# Shaping a minibinder for a nuclear transport factor 2 family protein

The target is a bacterial nuclear transport factor 2 family protein.

Target sequence: MTVLFDDRSDDELLLIFEPMMENCLAGSNEIDHARHVRDFTDRLRNIVTRENLESQCADYQPRLGRFGKREFVCLFRRESSVAVVWRQFFTNSEDEFVNQANFVLVDGRVLIDHCLVC

Starting binder sequence: SEERKAELREELKEKLTELVEAIAEPNGLEPSDVFDLSELDEEGVDFVDALLQIGDVVIAYQLKMPKDIVKIFVQILKILKELQDA

In silico complex, binder last:
Amino acid sequence: MTVLFDDRSDDELLLIFEPMMENCLAGSNEIDHARHVRDFTDRLRNIVTRENLESQCADYQPRLGRFGKREFVCLFRRESSVAVVWRQFFTNSEDEFVNQANFVLVDGRVLIDHCLVC
Amino acid sequence: SEERKAELREELKEKLTELVEAIAEPNGLEPSDVFDLSELDEEGVDFVDALLQIGDVVIAYQLKMPKDIVKIFVQILKILKELQDA
């Protein structure tokens, strides 16, 4: 499991992770639960239900608008996962936010096991 | 150096405690409702995992975070990066 991540450079890992995060955020922007959780582990899907996502969106979208650009900051290689941090912007705020996510392998598929923007 | 790593681990414990307290207080929670801080004193503690678990609680219970919480997150991430590089 961890061997597969260990065989790839940071840039190779980001080529995998970036489209996954882009899809995740697009799902939130559109309030499209199926799209948002497409790459989530079952564990994370149990936390981020449709109602949970709708509540999050009702809170942040009026204040901040939509998720905008991301700028890679760093990653942390862990025993069985890779945690990634981006600088996150929203369309209607000049403030900078932190986007953090944890990527795992489940049966050979890369999934998101944790995500938070704050 | 091992001395520097020990210093960074102590700074991480302090900052993670600060984070947990900053999340708990405005939500009317005890710190233990957010994260068991005694885990930070355990041998072999994974501080990245602790940060991720705290984030899970925030999302699961839709906790309100203070406006300046990002400053605490950034400080934790800087220490984690320095610890990784030490």

Every structure and outcome here is a computed prediction, and none comes from a measurement.

## 1. L51Y and L52E

With L51Y and L52E in the binder's third helix, the modelled interface deteriorates sharply. Y51 hydrogen-bonds to target Q100. E52 hydrogen-bonds to target N102 and forms a salt bridge with target R78, which loses its bridge to binder D49. Burying a charge where leucine sat may cost more than these bonds repay, though the tyrosine could share the blame. The starting design remains the running best.

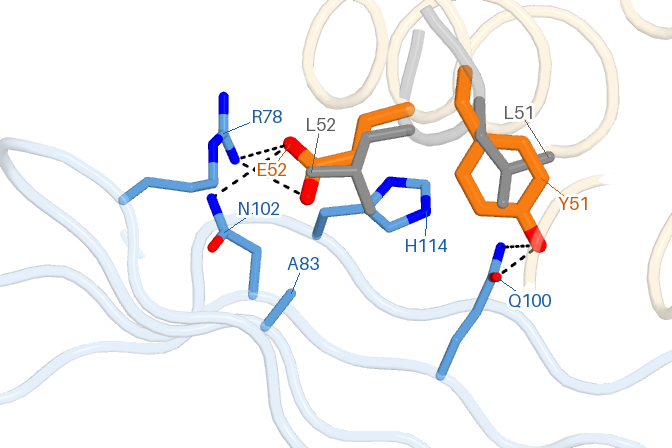
L51Y and L52E near target R78, N102 and Q100, with old side chains gray, new ones orange and target residues blue. Only one of the repeated predictions is pictured each time, with dashes for its possible hydrogen bonds; the text counts only contacts that most of the models share.

## 2. V48I and Q62R

The modelled interface improves with V48I in helix 3 and Q62R in the following loop. I48 keeps valine's contacts with target F76 and R78. R62 retains the hydrogen bond to target S55 and also lies against S55 and Q56. Either larger side chain could be supplying a closer fit, and both enter the running best.

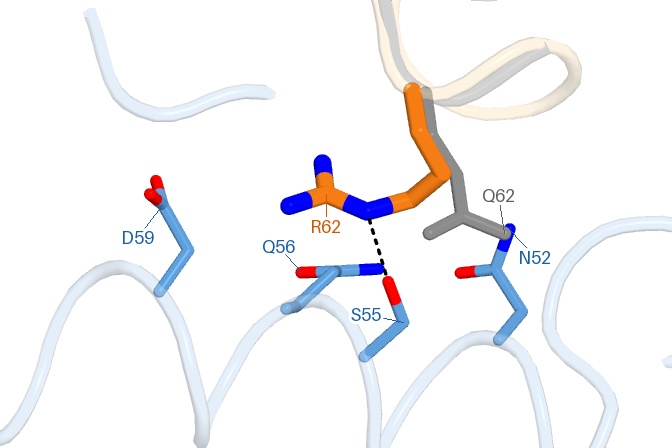
Q62R beside target S55 and Q56.

## 3. L80W

L80W, in helix 4, makes the modelled interface deteriorate severely. Leucine rests against target F76, whereas the tryptophan mutant cannot be placed reliably on the target. The double ring may be too bulky, but there are no trustworthy contacts to confirm that. Leucine stays.

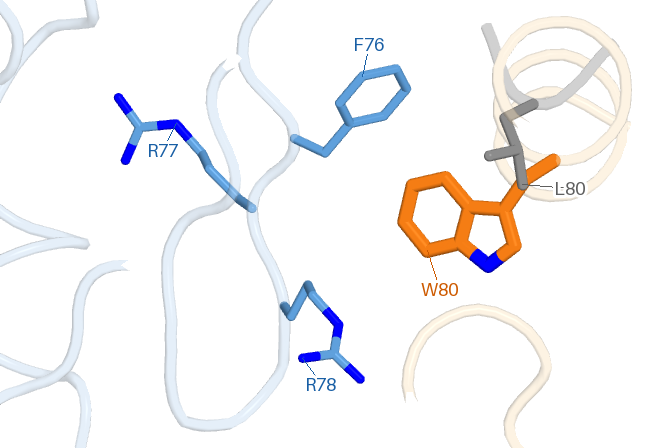
L80W with target F76, R77 and R78.

## 4. D46N and M65L

Two loop replacements, D46N and M65L, bring a large deterioration in the modelled interface. Neutral N46 gives up the salt bridge to target R78, although binder D49 picks one up. L65 only grazes target C118, which methionine lay against, and binder F73 loses target L116. Either replacement could be responsible, and neither is kept.

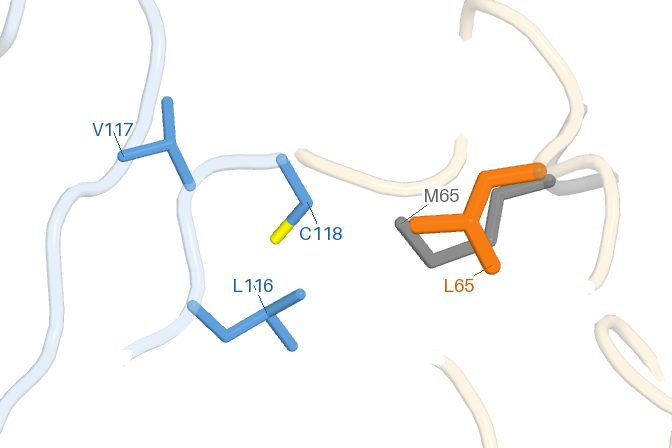
M65L near target L116, V117 and C118.

## 5. L52F

The modelled interface improves greatly with L52F in helix 3. Like leucine, phenylalanine sits against target N102 and H114, but it also reaches A83. Elsewhere, binder V70 meets target C118. A larger nonpolar side chain probably fills the space over these target strands more fully. F52 joins the running best.

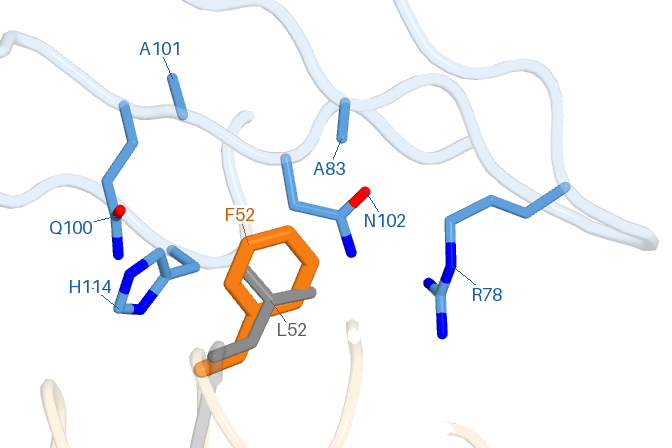
L52F among target A83, N102 and H114.

## 6. A60K

A60K, in helix 3, leaves the modelled interface essentially unchanged. Alanine scarcely reaches target I47 and N52, while the longer lysine leans on I47. That extra contact apparently adds little, and the running best keeps alanine.

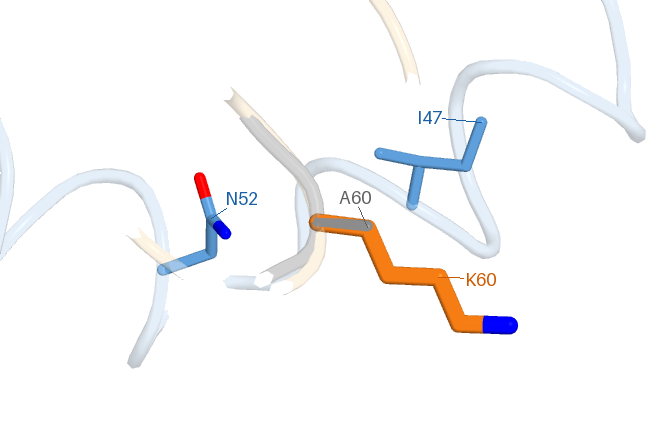
A60K beside target I47 and N52.

## 7. P26A and F73H

Combining P26A in helix 1 with F73H in helix 4 improves the modelled interface. H73 stays against target C118 and trades contact with L116 for a hydrogen bond to Q100. Further along the helix, binder K81 meets target C74, and binder Q84 hydrogen-bonds to the backbone of target L75.

Histidine's polar ring plausibly suits the target's glutamine. Position 26 has no lasting target contact with either residue, but removing proline could steady its helix, so the credit cannot be assigned. Both replacements carry forward.

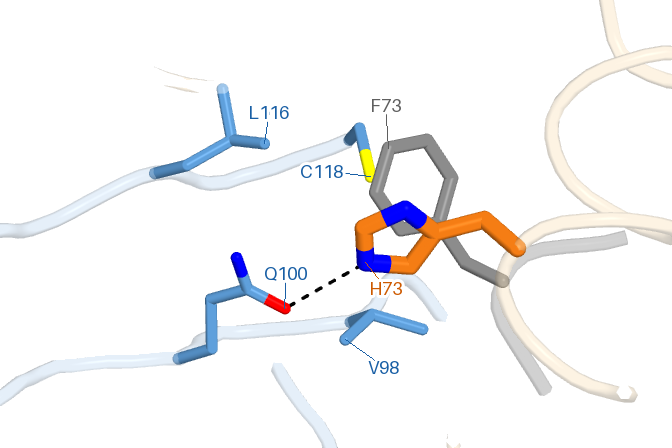
F73H with target Q100, L116 and C118.

## 8. I48D and R62N

The modelled interface deteriorates heavily when I48D in helix 3 accompanies R62N in the loop. D48 gains a salt bridge to target R78 but leaves target F76, as does binder L80. N62 still hydrogen-bonds to target S55 but no longer lies against it. The new charge pair seems a poor exchange for the lost packing, and both replacements are dropped.

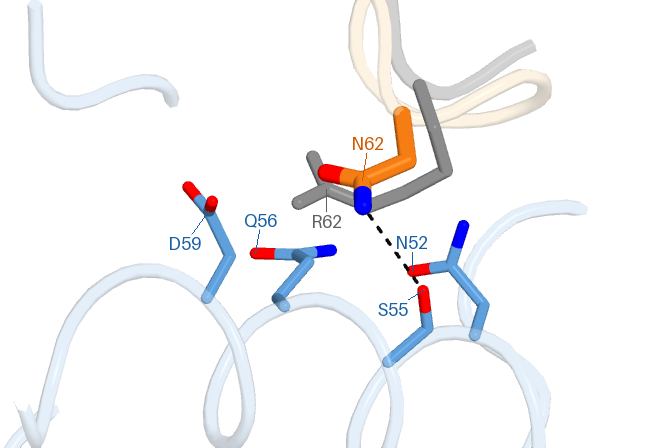
R62N near target N52, S55 and Q56.

## 9. L77H and K81R

In the helix 4 mutant carrying L77H and K81R, the modelled interface deteriorates. H77 keeps leucine's contact with target V85 and adds a hydrogen bond to Q100, while R81 extends to target V73. Meanwhile, binder R62 loses target Q56, and binder V70 shifts from target C118 to F97. A polar ring may sit poorly against valine, but its effect is not isolated. The running best stands.

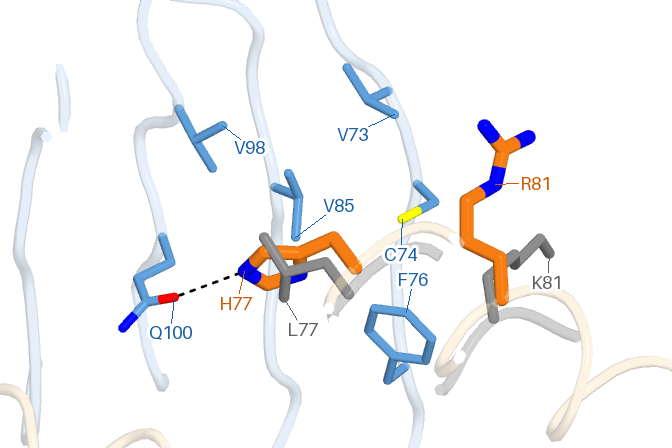
L77H and K81R with target V73, F76, V85 and Q100.

## 10. D56Q and L77V

D56Q in helix 3 and L77V in helix 4 cause a steep deterioration in the modelled interface. Aspartate forms a salt bridge with target R43, hydrogen-bonds to H114 and rests on I47, whereas glutamine hardly engages any of them. V77 still touches target V85. Losing aspartate's network is a likely cause, though the smaller valine may contribute. Neither is retained.

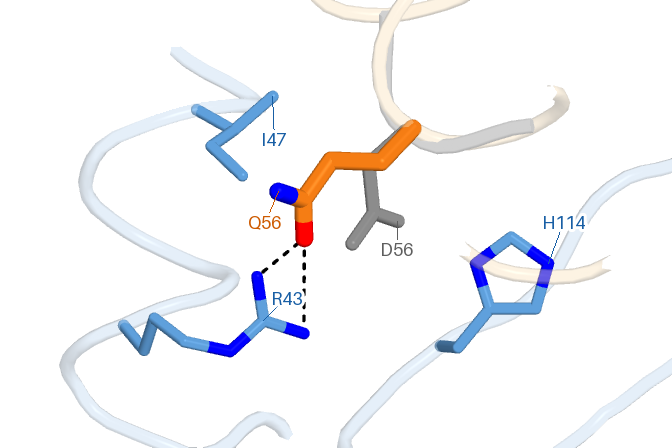
D56Q among target R43, I47 and H114.

## 11. D49E and G55S

The modelled interface holds steady with D49E and G55S, both in helix 3. The original residues only skim the target, while E49 forms a salt bridge with target R78 and S55 on the binder hydrogen-bonds to target Q100. Binder M65 loses target C118. The new polar bonds may merely repay the cost of displacing water, and the running best is unchanged.

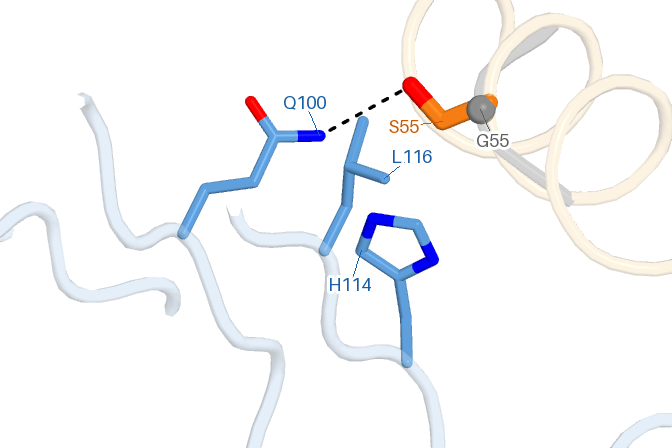
G55S near target Q100, H114 and L116.

## 12. R62N

With the loop replacement R62N alone, the modelled interface deteriorates. Asparagine preserves the hydrogen bond to target S55 but lacks arginine's packing along S55 and Q56, and helix 4 loses contacts too. Reach appears to matter, and arginine stays. The decline is smaller than in mutant 8, suggesting that I48D does harm of its own.

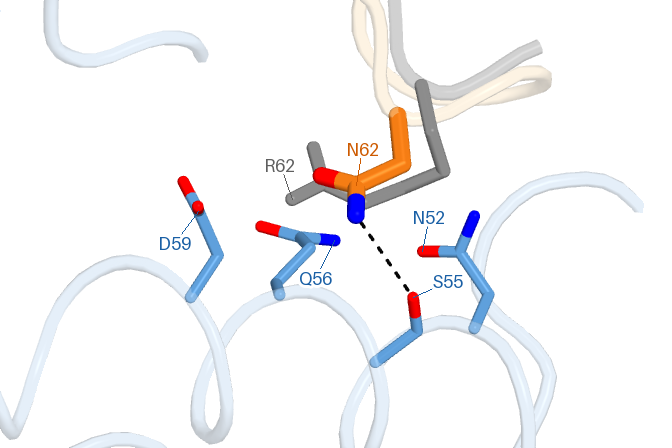
R62N beside target S55, Q56 and D59.

## 13. D49P and R62E

Pairing D49P in helix 3 with R62E in the loop makes the modelled interface deteriorate. P49 settles against target R78, which aspartate only brushed. E62 hydrogen-bonds to target S55 without arginine's packing. This resembles the asparagine result, although the reversed charge or a proline within a helix could also matter. Both are discarded.

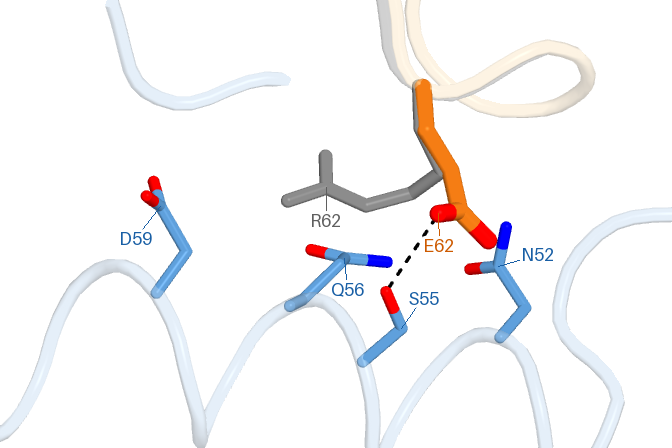
R62E with target S55, Q56 and D59.

## 14. L77A

The modelled interface deteriorates drastically with L77A in helix 4. Alanine loses leucine's contact with target V85 and only grazes F76, while binder V70 parts from target C118. Since this is a lone replacement, it points to a need for side-chain bulk at position 77. The running best keeps leucine.

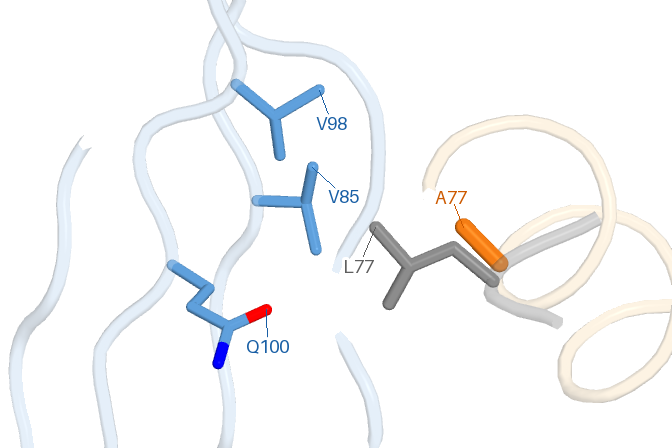
L77A near target V85, V98 and Q100.

## 15. R62G

R62G removes a loop side chain, and the modelled interface deteriorates. Glycine makes no persistent target contact, giving up arginine's hold on target S55 and Q56. The same helix 4 contacts vanish as in mutant 12, hinting that this loop helps seat the neighboring helix. Arginine remains.

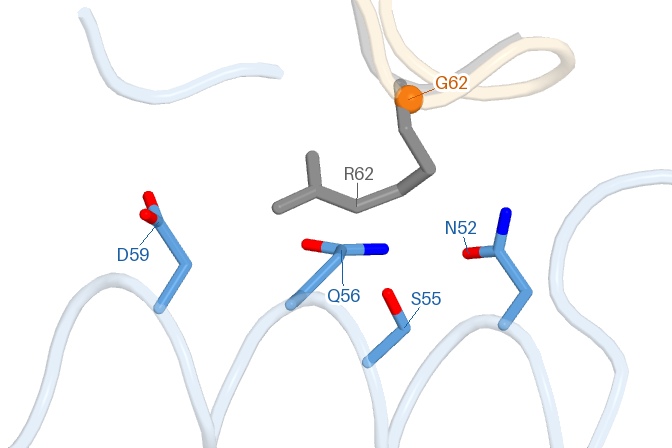
R62G beside target S55 and Q56.

## 16. L80Y

L80Y in helix 4 makes no appreciable difference to the modelled interface. Tyrosine rests on target F76 as leucine does. Binder D49 gains a salt bridge to target R78, while binder Q84 loses its hydrogen bond to target L75. A single ring is tolerated, so tryptophan's problem is probably size or shape. Leucine is retained.

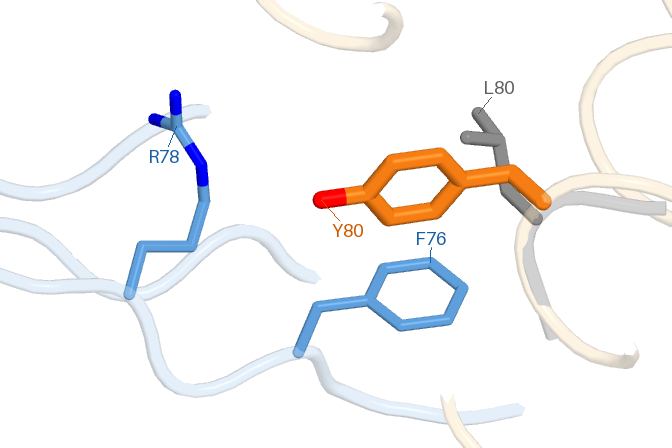
L80Y with target F76 and R78.

## 17. R62Q and H73Y

The modelled interface deteriorates with R62Q in the loop and H73Y in helix 4. Q62 lies along target S55 and Q56 but loses the hydrogen bond. Y73 keeps histidine's contacts with target Q100 and C118 and adds L116. Losing arginine would explain this in line with earlier mutants, though tyrosine cannot be cleared. Neither carries forward.

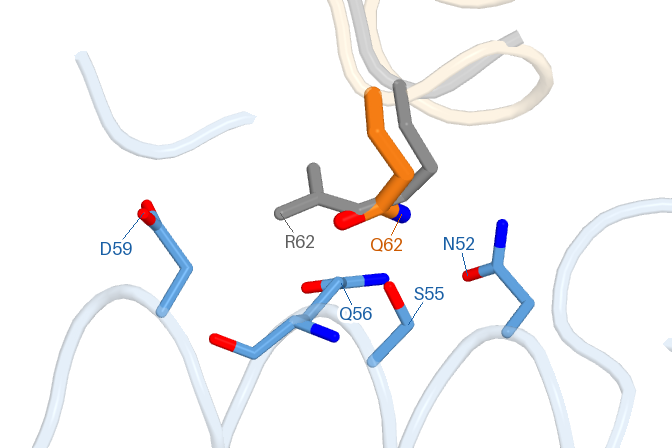
R62Q near target N52, S55 and Q56.

## 18. F52M

With F52M in helix 3, the modelled interface stays about level. Methionine loses target A83 but remains against N102 and H114, and a backbone hydrogen bond to H114 appears. Neither the ring nor the A83 contact seems essential when a long nonpolar side chain takes their place. Phenylalanine stays.

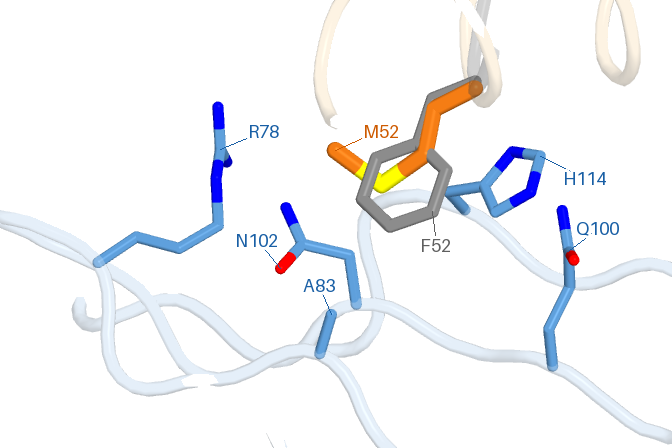
F52M among target A83, N102 and H114.

## What this target wants from a binder

The overall best is mutant 7, which carries P26A, V48I, L52F, Q62R and F73H. Its modelled interface is confidently predicted and greatly improved over the start.

Final binder sequence: SEERKAELREELKEKLTELVEAIAEANGLEPSDVFDLSELDEEGVDFIDALFQIGDVVIAYRLKMPKDIVKIHVQILKILKELQDA

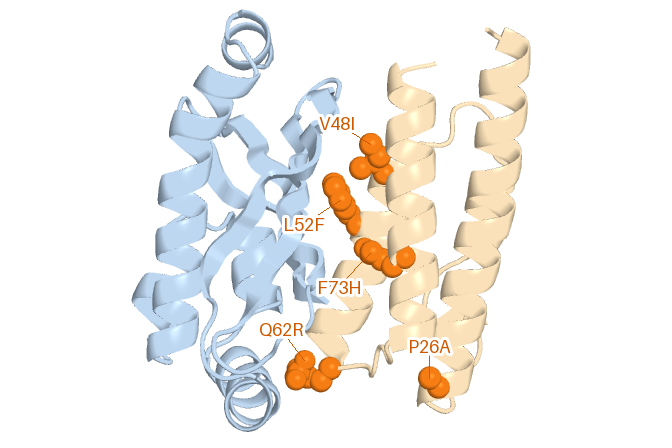
The final complex, with the target pale blue, the binder pale orange and side chains that differ from the start as orange spheres.

The predictions favor nonpolar side chains over the target's strands. The clearest cases are phenylalanine or methionine at binder position 52, against target N102 and H114, and leucine at 77, against target V85. Target F76 is well served by isoleucine at binder position 48 and leucine or tyrosine at 80. Binder I59 covers target I47 and L116, while binder M65 and V70 meet target C118.

Among polar residues, the predictions favor arginine at binder position 62, which both hydrogen-bonds to the target helix and lies along it. They also support binder D46 facing target R78, D56 facing target R43 and H114, and H73 facing target Q100, although that evidence comes from paired replacements.

The models argue against alanine at 77, tryptophan at 80 and shorter side chains at 62, and more tentatively against acids at 48 or 52. Extra hydrogen bonds and salt bridges do not reliably improve predicted binding, especially when they come at the expense of nonpolar packing.